Interviewer: What is the target, and where does the binder sit on it?

Designer: It is the tRNA-binding domain of the phenylalanine--tRNA ligase beta subunit from Parasynechococcus marenigrum. The site is mostly loops, with some strand and a little helix, and it mixes charged and hydrophobic side chains.

Interviewer: The target's sequence is: SARAKGVVVGFVKDREKHPNADKLSVCQVDIGSEESIQIVCGAKNVRAGLHVPVAMVGAELPAVNLTIKSGELRGVSSNGMICSLSELGLATESDGIAELDALTDELPALGAPVA

The starting design, a 76-residue minibinder, is: MIKYIKMEDYPPEDVTIVKSEDPDVDAIVIIKGERYEAIADFDNARAFLYDEDDNDVKVFDFGPEELAYLEAVLNQ

Here is the predicted structure of the unmutated complex.
């Protein structure tokens, strides 16, 4: 009954390897606003060109008891989270972040609510 | 695979945090004998844990004790 709040459709415009962590990616994500938001992502499947669920700062993810904060991972700022289906409460397990392109033929507009 | 490991499912005695020699990770986290390379997300009180082959990602929610222990390890 509790649902995720503050999660929108985003587009990964750019992905680079994190300078201080081989396993992390630094992503520039377009959510339909004038400026991209920078998100540090630990999933192996993140890449430029994906449409993904983005939990904005302040988003609530009850499935994982998490409220998203602006922060820093190994010295690089992160202002949101790219979500898996399990983090959204839509699956019990996930294989990486949700690739919305593979889940629907009709993507909502950037910035539209996902959950 | 992204799976969540809840703190309430693993009491502190099942979790060992040790220093890593790899400069690209924050620590080694051992949970019931399973070894993971860890990258901490202190602002969200969690860590990303990677197994030996980097095939899976687990997310571990830290309690206050684990956070304090990780900080102690990182400052050694």
């Amino acid at each position: 009954s509790a649902r995720a709040k503050g999660v929108v459709v985003g587009f990964v415009k750019d992905r680079e390897k994190h300078p201080n962590a081989d396993k992390l990616s630094v992503c520039q994500v377009d959510i339909g606003s004038e400026e991209s938001i920078q998100i540090v992502c630990g999933a192996k499947n993140v890449r430029a060109g994906l449409h993904v669920p983005v939990a904005m700062v302040g988003a609530e993810l009850p499935a994982v008891n998490l409220t998203i904060k602006s922060g820093e991972l190994r010295g690089v700022s992160s202002n949101g989270m790219i979500c898996s289906l399990s983090e959204l409460g839509l699956a019990t397990e996930s294989d990486g972040i949700a690739e919305l392109d593979a889940l629907t033929d009709e993507l909502p507009a950037l910035g539209a609510p996902v959950a | 695979m992204i799976k969540y490991i809840k703190m309430e499912d693993y009491p502190p005695e099942d979790v060992t945090i040790v220093k890593s020699e790899d400069p690209d990770v924050d620590a080694i986290v051992i949970i019931k004998g399973e070894r993971y390379e860890a990258i901490a997300d202190f602002d969200n009180a969690r860590a990303f844990l990677y197994d030996e082959d980097d095939n899976d990602v687990k997310v571990f929610d830290f309690g206050p004790e684990e956070l304090a222990y990780l900080e102690a390890v990182l400052n050694q």

How is each mutant judged?

Designer: Against the reference, meaning the best design so far, from which the mutant is made. All structures and outcomes here are computed, not measured.

Interviewer: Is the binder's Asp26Arg + Asp43Arg mutant a weaker or stronger partner for the target?

Designer: Far weaker, the prediction says. In the reference, binder Asp26 forms a salt bridge with target Arg74, while binder Asp43 rests against target Gly71 and hydrogen-bonds to the backbone of Glu72. The mutant has no reliable modelled placement. An arginine facing Arg74 plausibly turns attraction into repulsion, though the two changes cannot be separated.

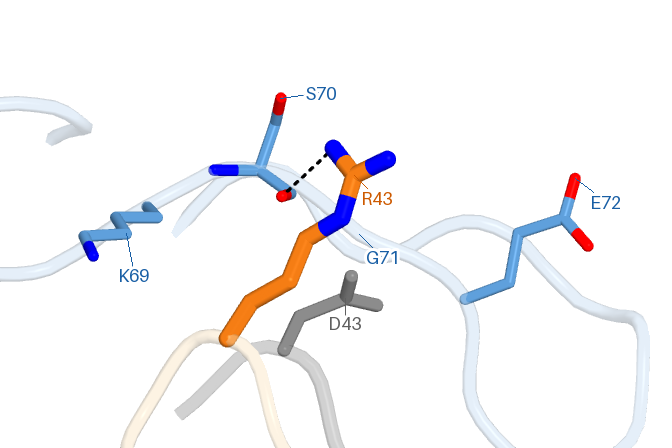
Asp43Arg is shown with the old side chain in gray, the new one in orange, and target Lys69, Ser70, Gly71 and Glu72 in blue. Each close-up shows one of several predicted models, with close polar atoms joined by dashes; a bond that most other predictions lack is treated as absent in the text.

Interviewer: Would Asp24Met + Asp43Ala bind more weakly than the reference, or more strongly?

Designer: More strongly, by prediction, and it becomes the reference. Binder Asp24 sits unfavorably near the target's equally negative Asp22. Methionine removes that charge, keeps the contacts with target Ala21 and Asp22, and also reaches Asn20. Binder Ala43 gives up a hydrogen bond and only grazes the target. Relief of repulsion is a likely contributor, but either change could matter.

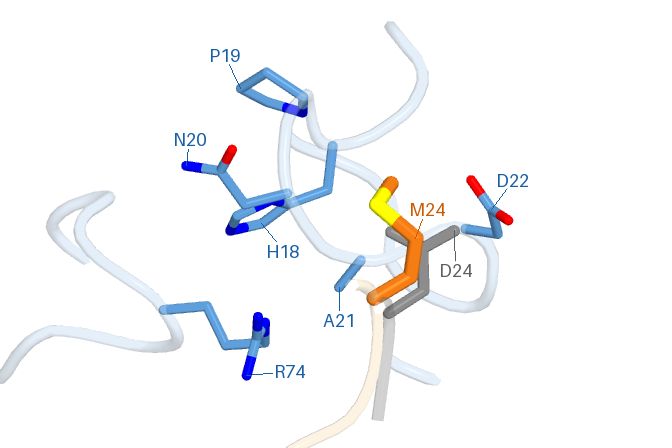
Asp24Met is shown beside target Asn20, Ala21, Asp22 and Arg74.

Interviewer: Does Tyr50Arg leave the target bound more firmly?

Designer: No, less firmly in the model. Binder Tyr50 lies against target Lys23 and hydrogen-bonds to the backbone of Gly42. Arginine keeps both contacts and adds a hydrogen bond to the Lys23 backbone. However, it replaces an aromatic ring with a flexible, positive side chain beside a lysine, which may cost more than the added bond returns.

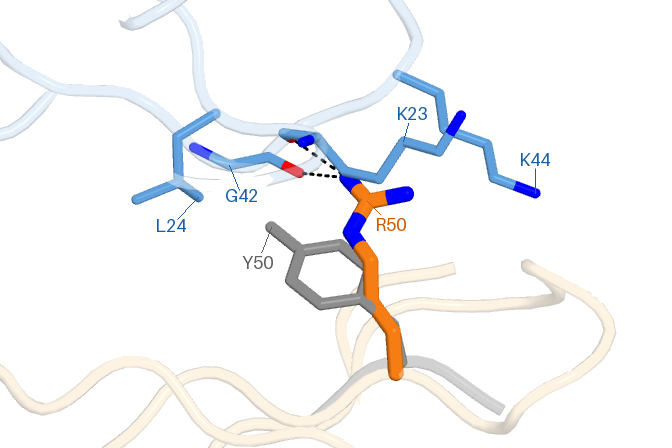
Tyr50Arg is shown with target Lys23, Leu24, Gly42 and Lys44.

Interviewer: Rate Asp26Glu + Asn55Ile: helps, hurts, or neutral?

Designer: It hurts predicted binding. Binder Glu26 keeps the salt bridge to target Arg74, and binder Ile55 gains a backbone hydrogen bond to target Lys44. But the backbone of binder Val25 loses its bond to Arg74, and binder Met1 leaves target Asp95. The longer acid may shift the arginine, although the isoleucine could also be responsible.

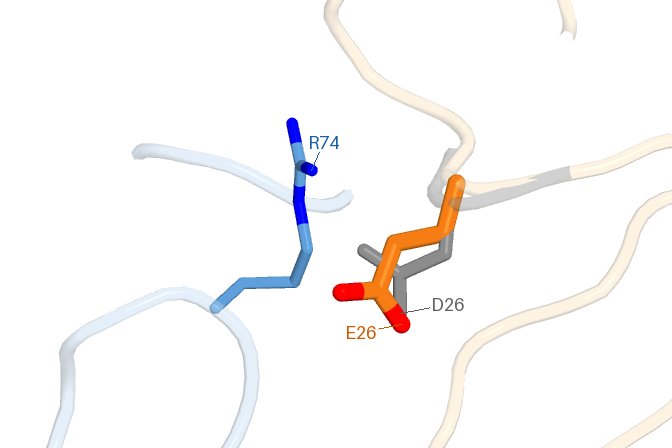
Asp26Glu is shown with target Arg74.

Interviewer: Does Tyr4Phe + Asp41Ile make this a weaker binder?

Designer: Yes, it is predicted to be much weaker, with no dependable bound arrangement. Binder Tyr4 contacts target Val64 and hydrogen-bonds to Glu87, while binder Asp41 lies against target Leu73. Phenylalanine lacks the hydroxyl for that bond, and isoleucine brings branched bulk to position 41. Either could account for the loss.

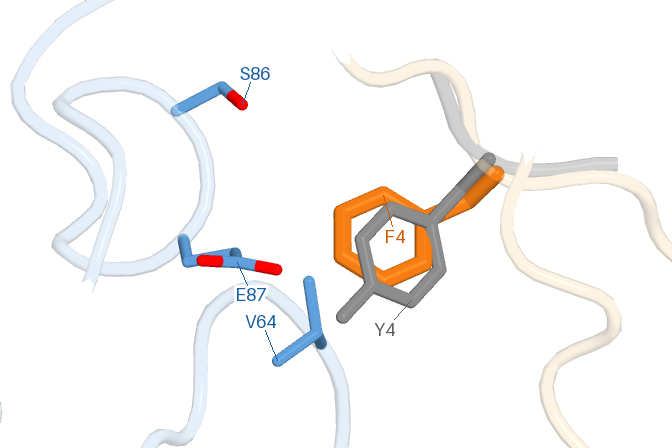
Tyr4Phe is laid onto the reference's pose, beside target Val64, Ser86 and Glu87.

Interviewer: With Phe48Leu + Asp61Leu, is binding tightened or loosened?

Designer: Tightened, by the look of the prediction, so both changes carry forward. Binder Phe48 presses on target Gly42 and Leu73, which leucine only skims. Binder Leu61 lightly brushes target Val64, as the aspartate does, and also Leu66. Meanwhile, target Leu66 gains contact with binder Tyr4 and loses binder Asn44. Removing a charge beside this hydrophobic patch may help, but such light contacts do not settle the cause.

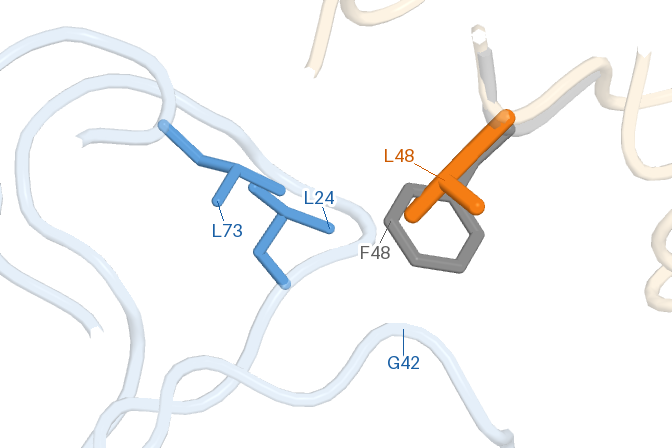
Phe48Leu is shown with target Leu24, Gly42 and Leu73.

Interviewer: Is the Asp26Ala mutant a weaker or stronger partner?

Designer: Far weaker, it appears from the model. Alanine still touches target Arg74 but cannot form the salt bridge, and binder Val25 and Ile39 lose their own contacts with that arginine. Because this change comes alone, it suggests that Asp26 both pairs with the charge and holds Arg74 where neighboring binder residues can reach it.

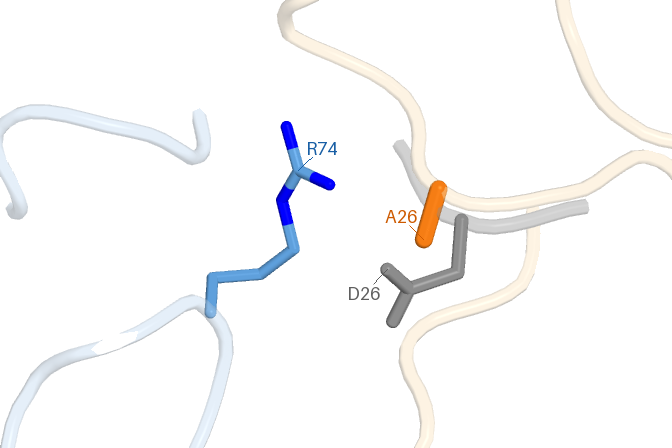
Asp26Ala is shown beside target Arg74.

Interviewer: Would Tyr4Asn + Val25Glu bind more weakly or more strongly?

Designer: More weakly is the expectation. Binder Tyr4 spans target Val64, Leu66 and Glu87, whereas the shorter asparagine keeps only Val64 and loses the hydrogen bond. Binder Glu25 makes the same backbone bond to target Arg74 as valine. The visible loss is therefore at position 4, though the added charge may contribute.

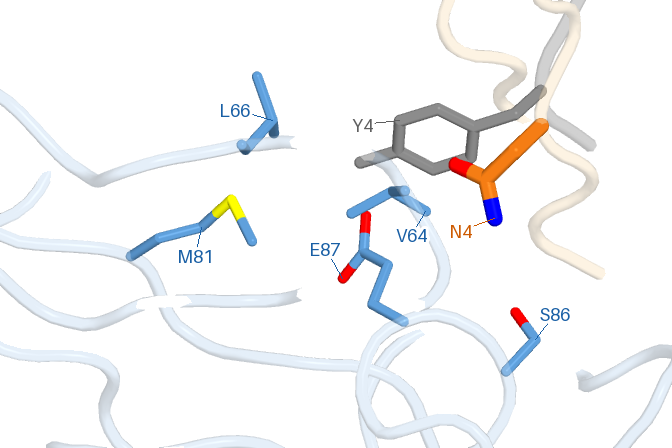
Tyr4Asn is shown with target Val64, Leu66, Met81, Ser86 and Glu87.

Interviewer: I'm curious whether Ile39Leu + Asp41Leu holds the target more firmly.

Designer: No, much less firmly by prediction, and the model finds no convincing placement. In the reference, binder Ile39 fits against target Leu24 and Arg74, and binder Asp41, on the same strand, meets target Leu73. Leucine is hydrophobic like isoleucine but branches differently, so this strand may need particular shapes more than added hydrophobicity.

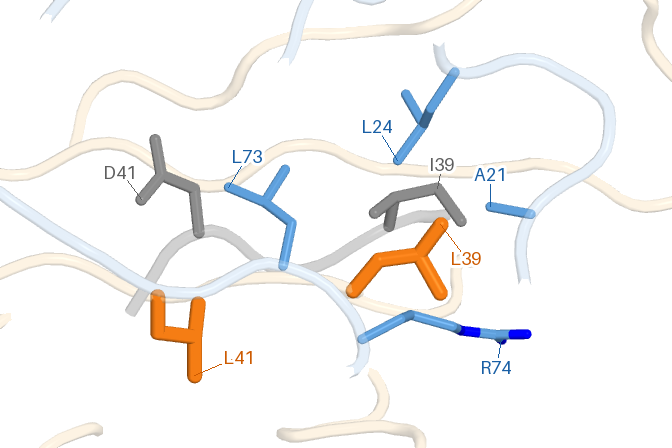
Ile39Leu + Asp41Leu is shown with target Ala21, Leu24, Leu73 and Arg74.

Interviewer: Does Asp41Glu + Asp54Ala help, hurt, or make no difference?

Designer: It hurts, as computed. Binder Glu41 still meets target Leu73. Binder Asp54 only grazes target Lys23 in this reference, and alanine there makes no lasting contact. Binder Tyr4 also slips off target Leu66. Losing an acid near a lysine might matter, but these small shifts offer no clear explanation.

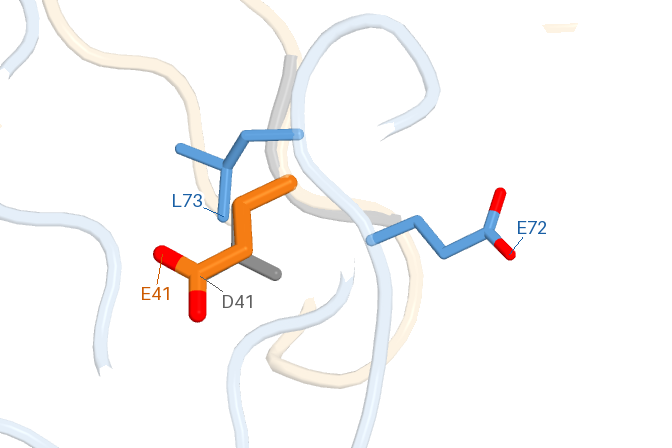
Asp41Glu is shown with target Glu72 and Leu73.

Interviewer: Can you tell me if Ile2Leu + Asp41Gly weakens the binder?

Designer: Yes, predicted binding falls sharply. Binder Leu2 keeps the backbone-to-backbone hydrogen bond with target Ser94, while its packing moves from target Gly96 to Glu87. Binder Gly41 has almost none of the aspartate's contact with target Leu73. Glycine also tends to destabilize strands, a plausible cost here, although its effect is not isolated.

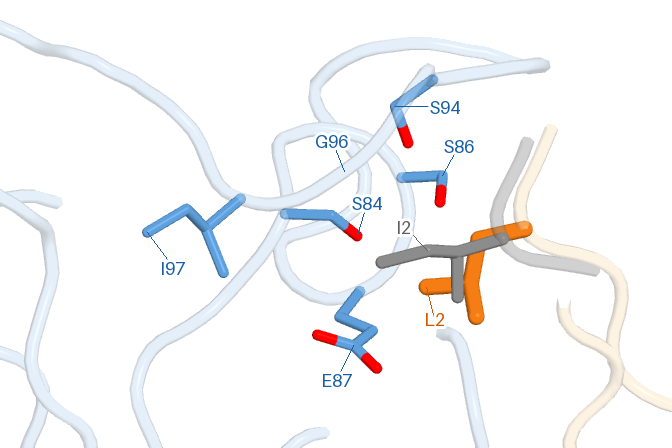
Ile2Leu is shown with target Glu87, Ser94, Gly96 and nearby residues.

Interviewer: With Ile2Lys + Pro23Asp, does binding tighten or loosen?

Designer: It loosens greatly in the prediction, leaving no trustworthy complex to inspect. In the reference, binder Ile2 lies along target Ser94 and Gly96, and the backbone of binder Pro23 hydrogen-bonds to target Arg74. Lysine puts a charge in place of a hydrophobic side chain, and losing proline may relax the loop that presents that backbone.

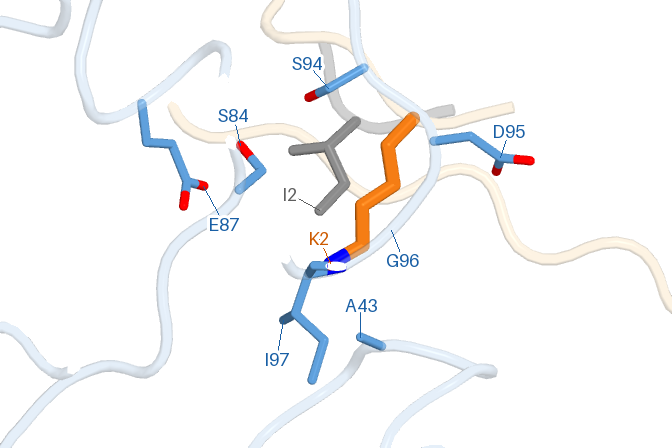
Ile2Lys is shown with target Glu87, Ser94, Asp95, Gly96 and their neighbors.

Interviewer: Is the Asp56Leu mutant a weaker or stronger partner?

Designer: Stronger, according to the model, and it becomes the reference. Binder Asp56 has no stable target contact, and leucine just brushes target Gly42. Elsewhere, binder Asp26 and Glu37 settle against target Arg74 and Lys23 respectively, and binder Ile2 shifts from target Gly96 to Asp95, while binder Val25 loses its bond to Arg74. The benefit may thus be largely indirect.

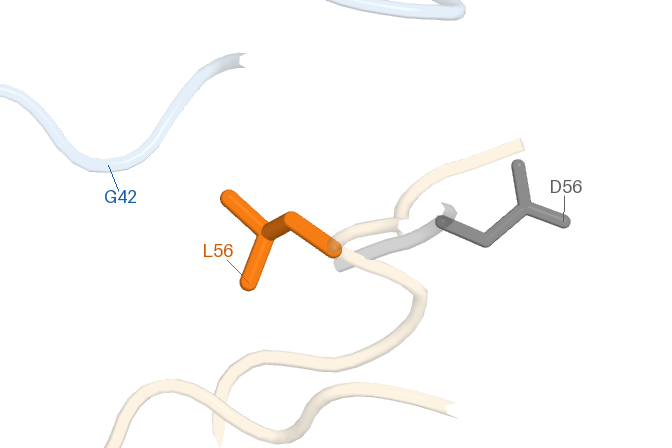
Asp56Leu is shown beside target Gly42.

Interviewer: Would Ile2Val bind more weakly than the reference, or more strongly?

Designer: Probably neither. The predictions are roughly equal, so the binder keeps Ile2. Valine preserves the backbone hydrogen bond with target Ser94 but loses the packing against Asp95. That packing seems dispensable when a similar beta-branched residue holds the backbone in place.

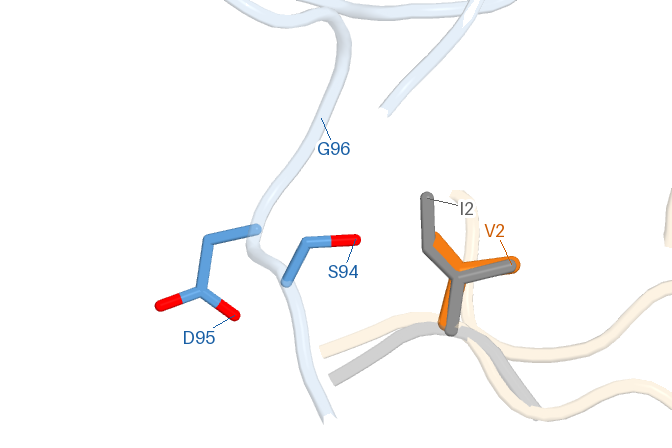
Ile2Val is shown with target Ser94, Asp95 and Gly96.

Interviewer: Is the target held more firmly with Tyr4Lys?

Designer: No, far less firmly, as modelled. Lysine forms a salt bridge with target Glu87, hydrogen-bonds to Ser86 and still touches Val64, but loses the tyrosine's contact with Leu66. Binder Arg46 gains a salt bridge to Glu87 too. Apparently these polar links cannot replace an aromatic ring on the hydrophobic patch, perhaps because charges are costly to strip of water.

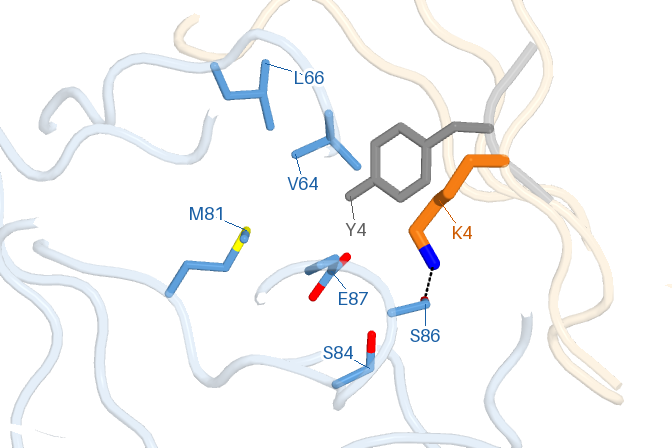
Tyr4Lys is shown with target Val64, Leu66, Ser86 and Glu87.

Interviewer: Rate Ala43Tyr + Tyr50Gln: helps, hurts, or neutral?

Designer: It hurts badly in the prediction. Binder Tyr43 makes fuller contact with target Gly71 than alanine does. Binder Gln50 stays against target Lys23 but loses the hydrogen bond to the Gly42 backbone, and binder Glu37 no longer nestles against Lys23. New contacts elsewhere do not compensate. Losing Tyr50 is a reasonable suspect, though the bulk at position 43 may share the blame.

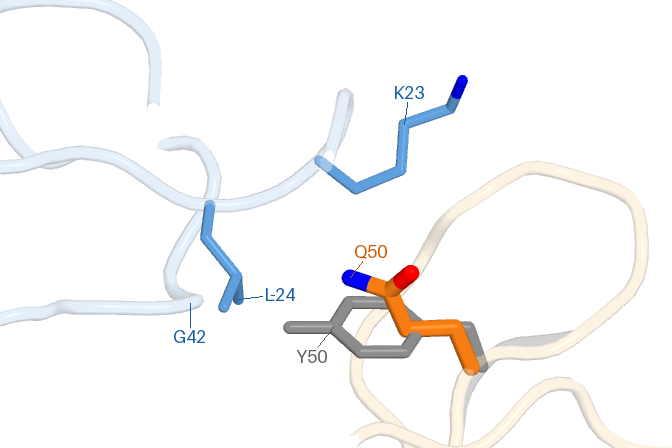
Tyr50Gln is shown with target Lys23, Leu24 and Gly42.

Interviewer: Does Pro23Glu + Ala40Gln make a weaker binder?

Designer: Yes, a far weaker one is predicted. Binder Glu23 keeps the backbone bond to target Arg74, and binder position 40 scarcely reaches target Leu73 either way. Arg74 regains its bond to binder Val25 but sits less snugly against binder Asp26. These contacts do not explain so large a drop; the loss of proline's rigidity might.

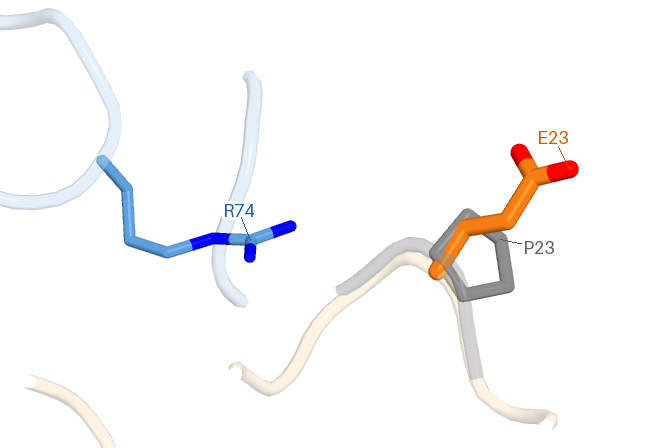
Pro23Glu is shown with target Arg74.

Interviewer: With Tyr4Asn + Met24Asp, is binding tightened or loosened?

Designer: Loosened, going by the model. Binder Asn4 touches target Val64 and hydrogen-bonds to Ser86, but gives up the tyrosine's contacts with Leu66 and Glu87. Binder Asp24 loses methionine's packing along target Asn20, Ala21 and Asp22, and brings like charges together again. Both changes plausibly cost something, despite a salt bridge gained between binder Lys3 and target Glu93.

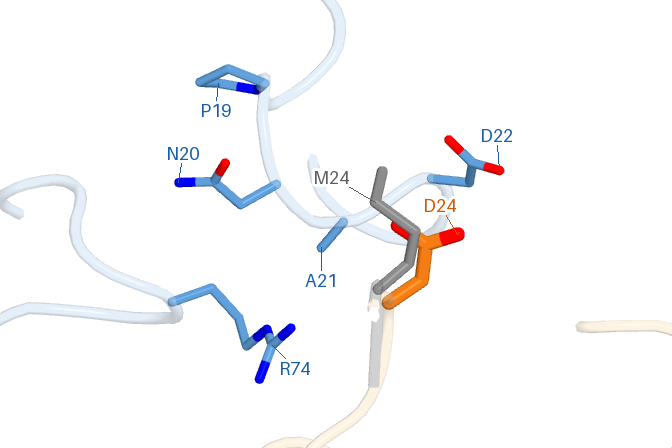
Met24Asp is shown with target Pro19, Asn20, Ala21, Asp22 and Arg74.

Interviewer: Is the Met1Phe + Asp54Phe mutant a weaker or stronger partner?

Designer: Apparently neither, by prediction, so the reference stays. Binder Phe1 lies along target Glu93, Ser94 and Asp95 just as methionine does, with the same backbone hydrogen bond. Binder Asp54, which forms a salt bridge with target Lys23 in this reference, gives way to a ring resting on that lysine. The new packing may offset the lost charge pair.

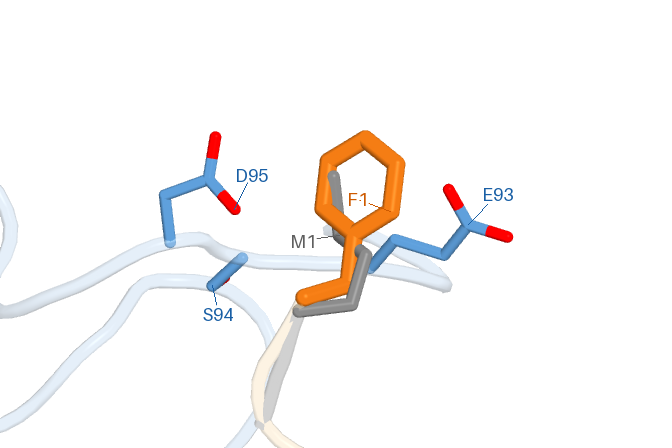
Met1Phe is shown with target Glu93, Ser94 and Asp95.

Interviewer: Which design comes out best overall?

Designer: The one carrying Asp24Met + Asp43Ala + Phe48Leu + Asp56Leu + Asp61Leu. It is predicted to bind far better than the start, with a confidently modelled interface.

Its sequence is: MIKYIKMEDYPPEDVTIVKSEDPMVDAIVIIKGERYEAIADFANARALLYDEDDNLVKVFLFGPEELAYLEAVLNQ

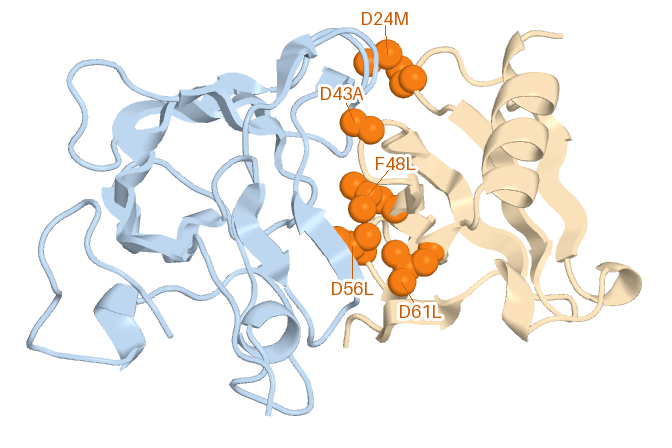
The whole final complex is shown with the target in pale blue, the binder in pale orange, and the side chains that differ from the start as orange spheres.

Interviewer: What does this target want from a binder?

Designer: The predictions favor a short acid at binder position 26 to pair with target Arg74, and tyrosines at binder positions 4 and 50. Each tyrosine combines packing with a hydrogen bond, the first on target Val64, Leu66 and Glu87, the second on target Lys23 and Gly42. Single changes support all three positions. Binder Glu37 and Asp54 add salt bridges to target Lys23, though Asp54 looks replaceable. At binder position 2, isoleucine or valine suits the backbone bond to target Ser94.

The predictions also favor uncharged, hydrophobic side chains where a binder aspartate faces another acid or makes little contact, as at positions 24, 56 and 61, although only Asp56Leu is assessed alone. Keeping binder Pro23, Ile39 and Asp41 looks prudent, on the evidence of paired changes. They disfavor removing the acid at position 26 or trading either tyrosine for a positive or smaller polar side chain, even when the trade adds a hydrogen bond or a salt bridge.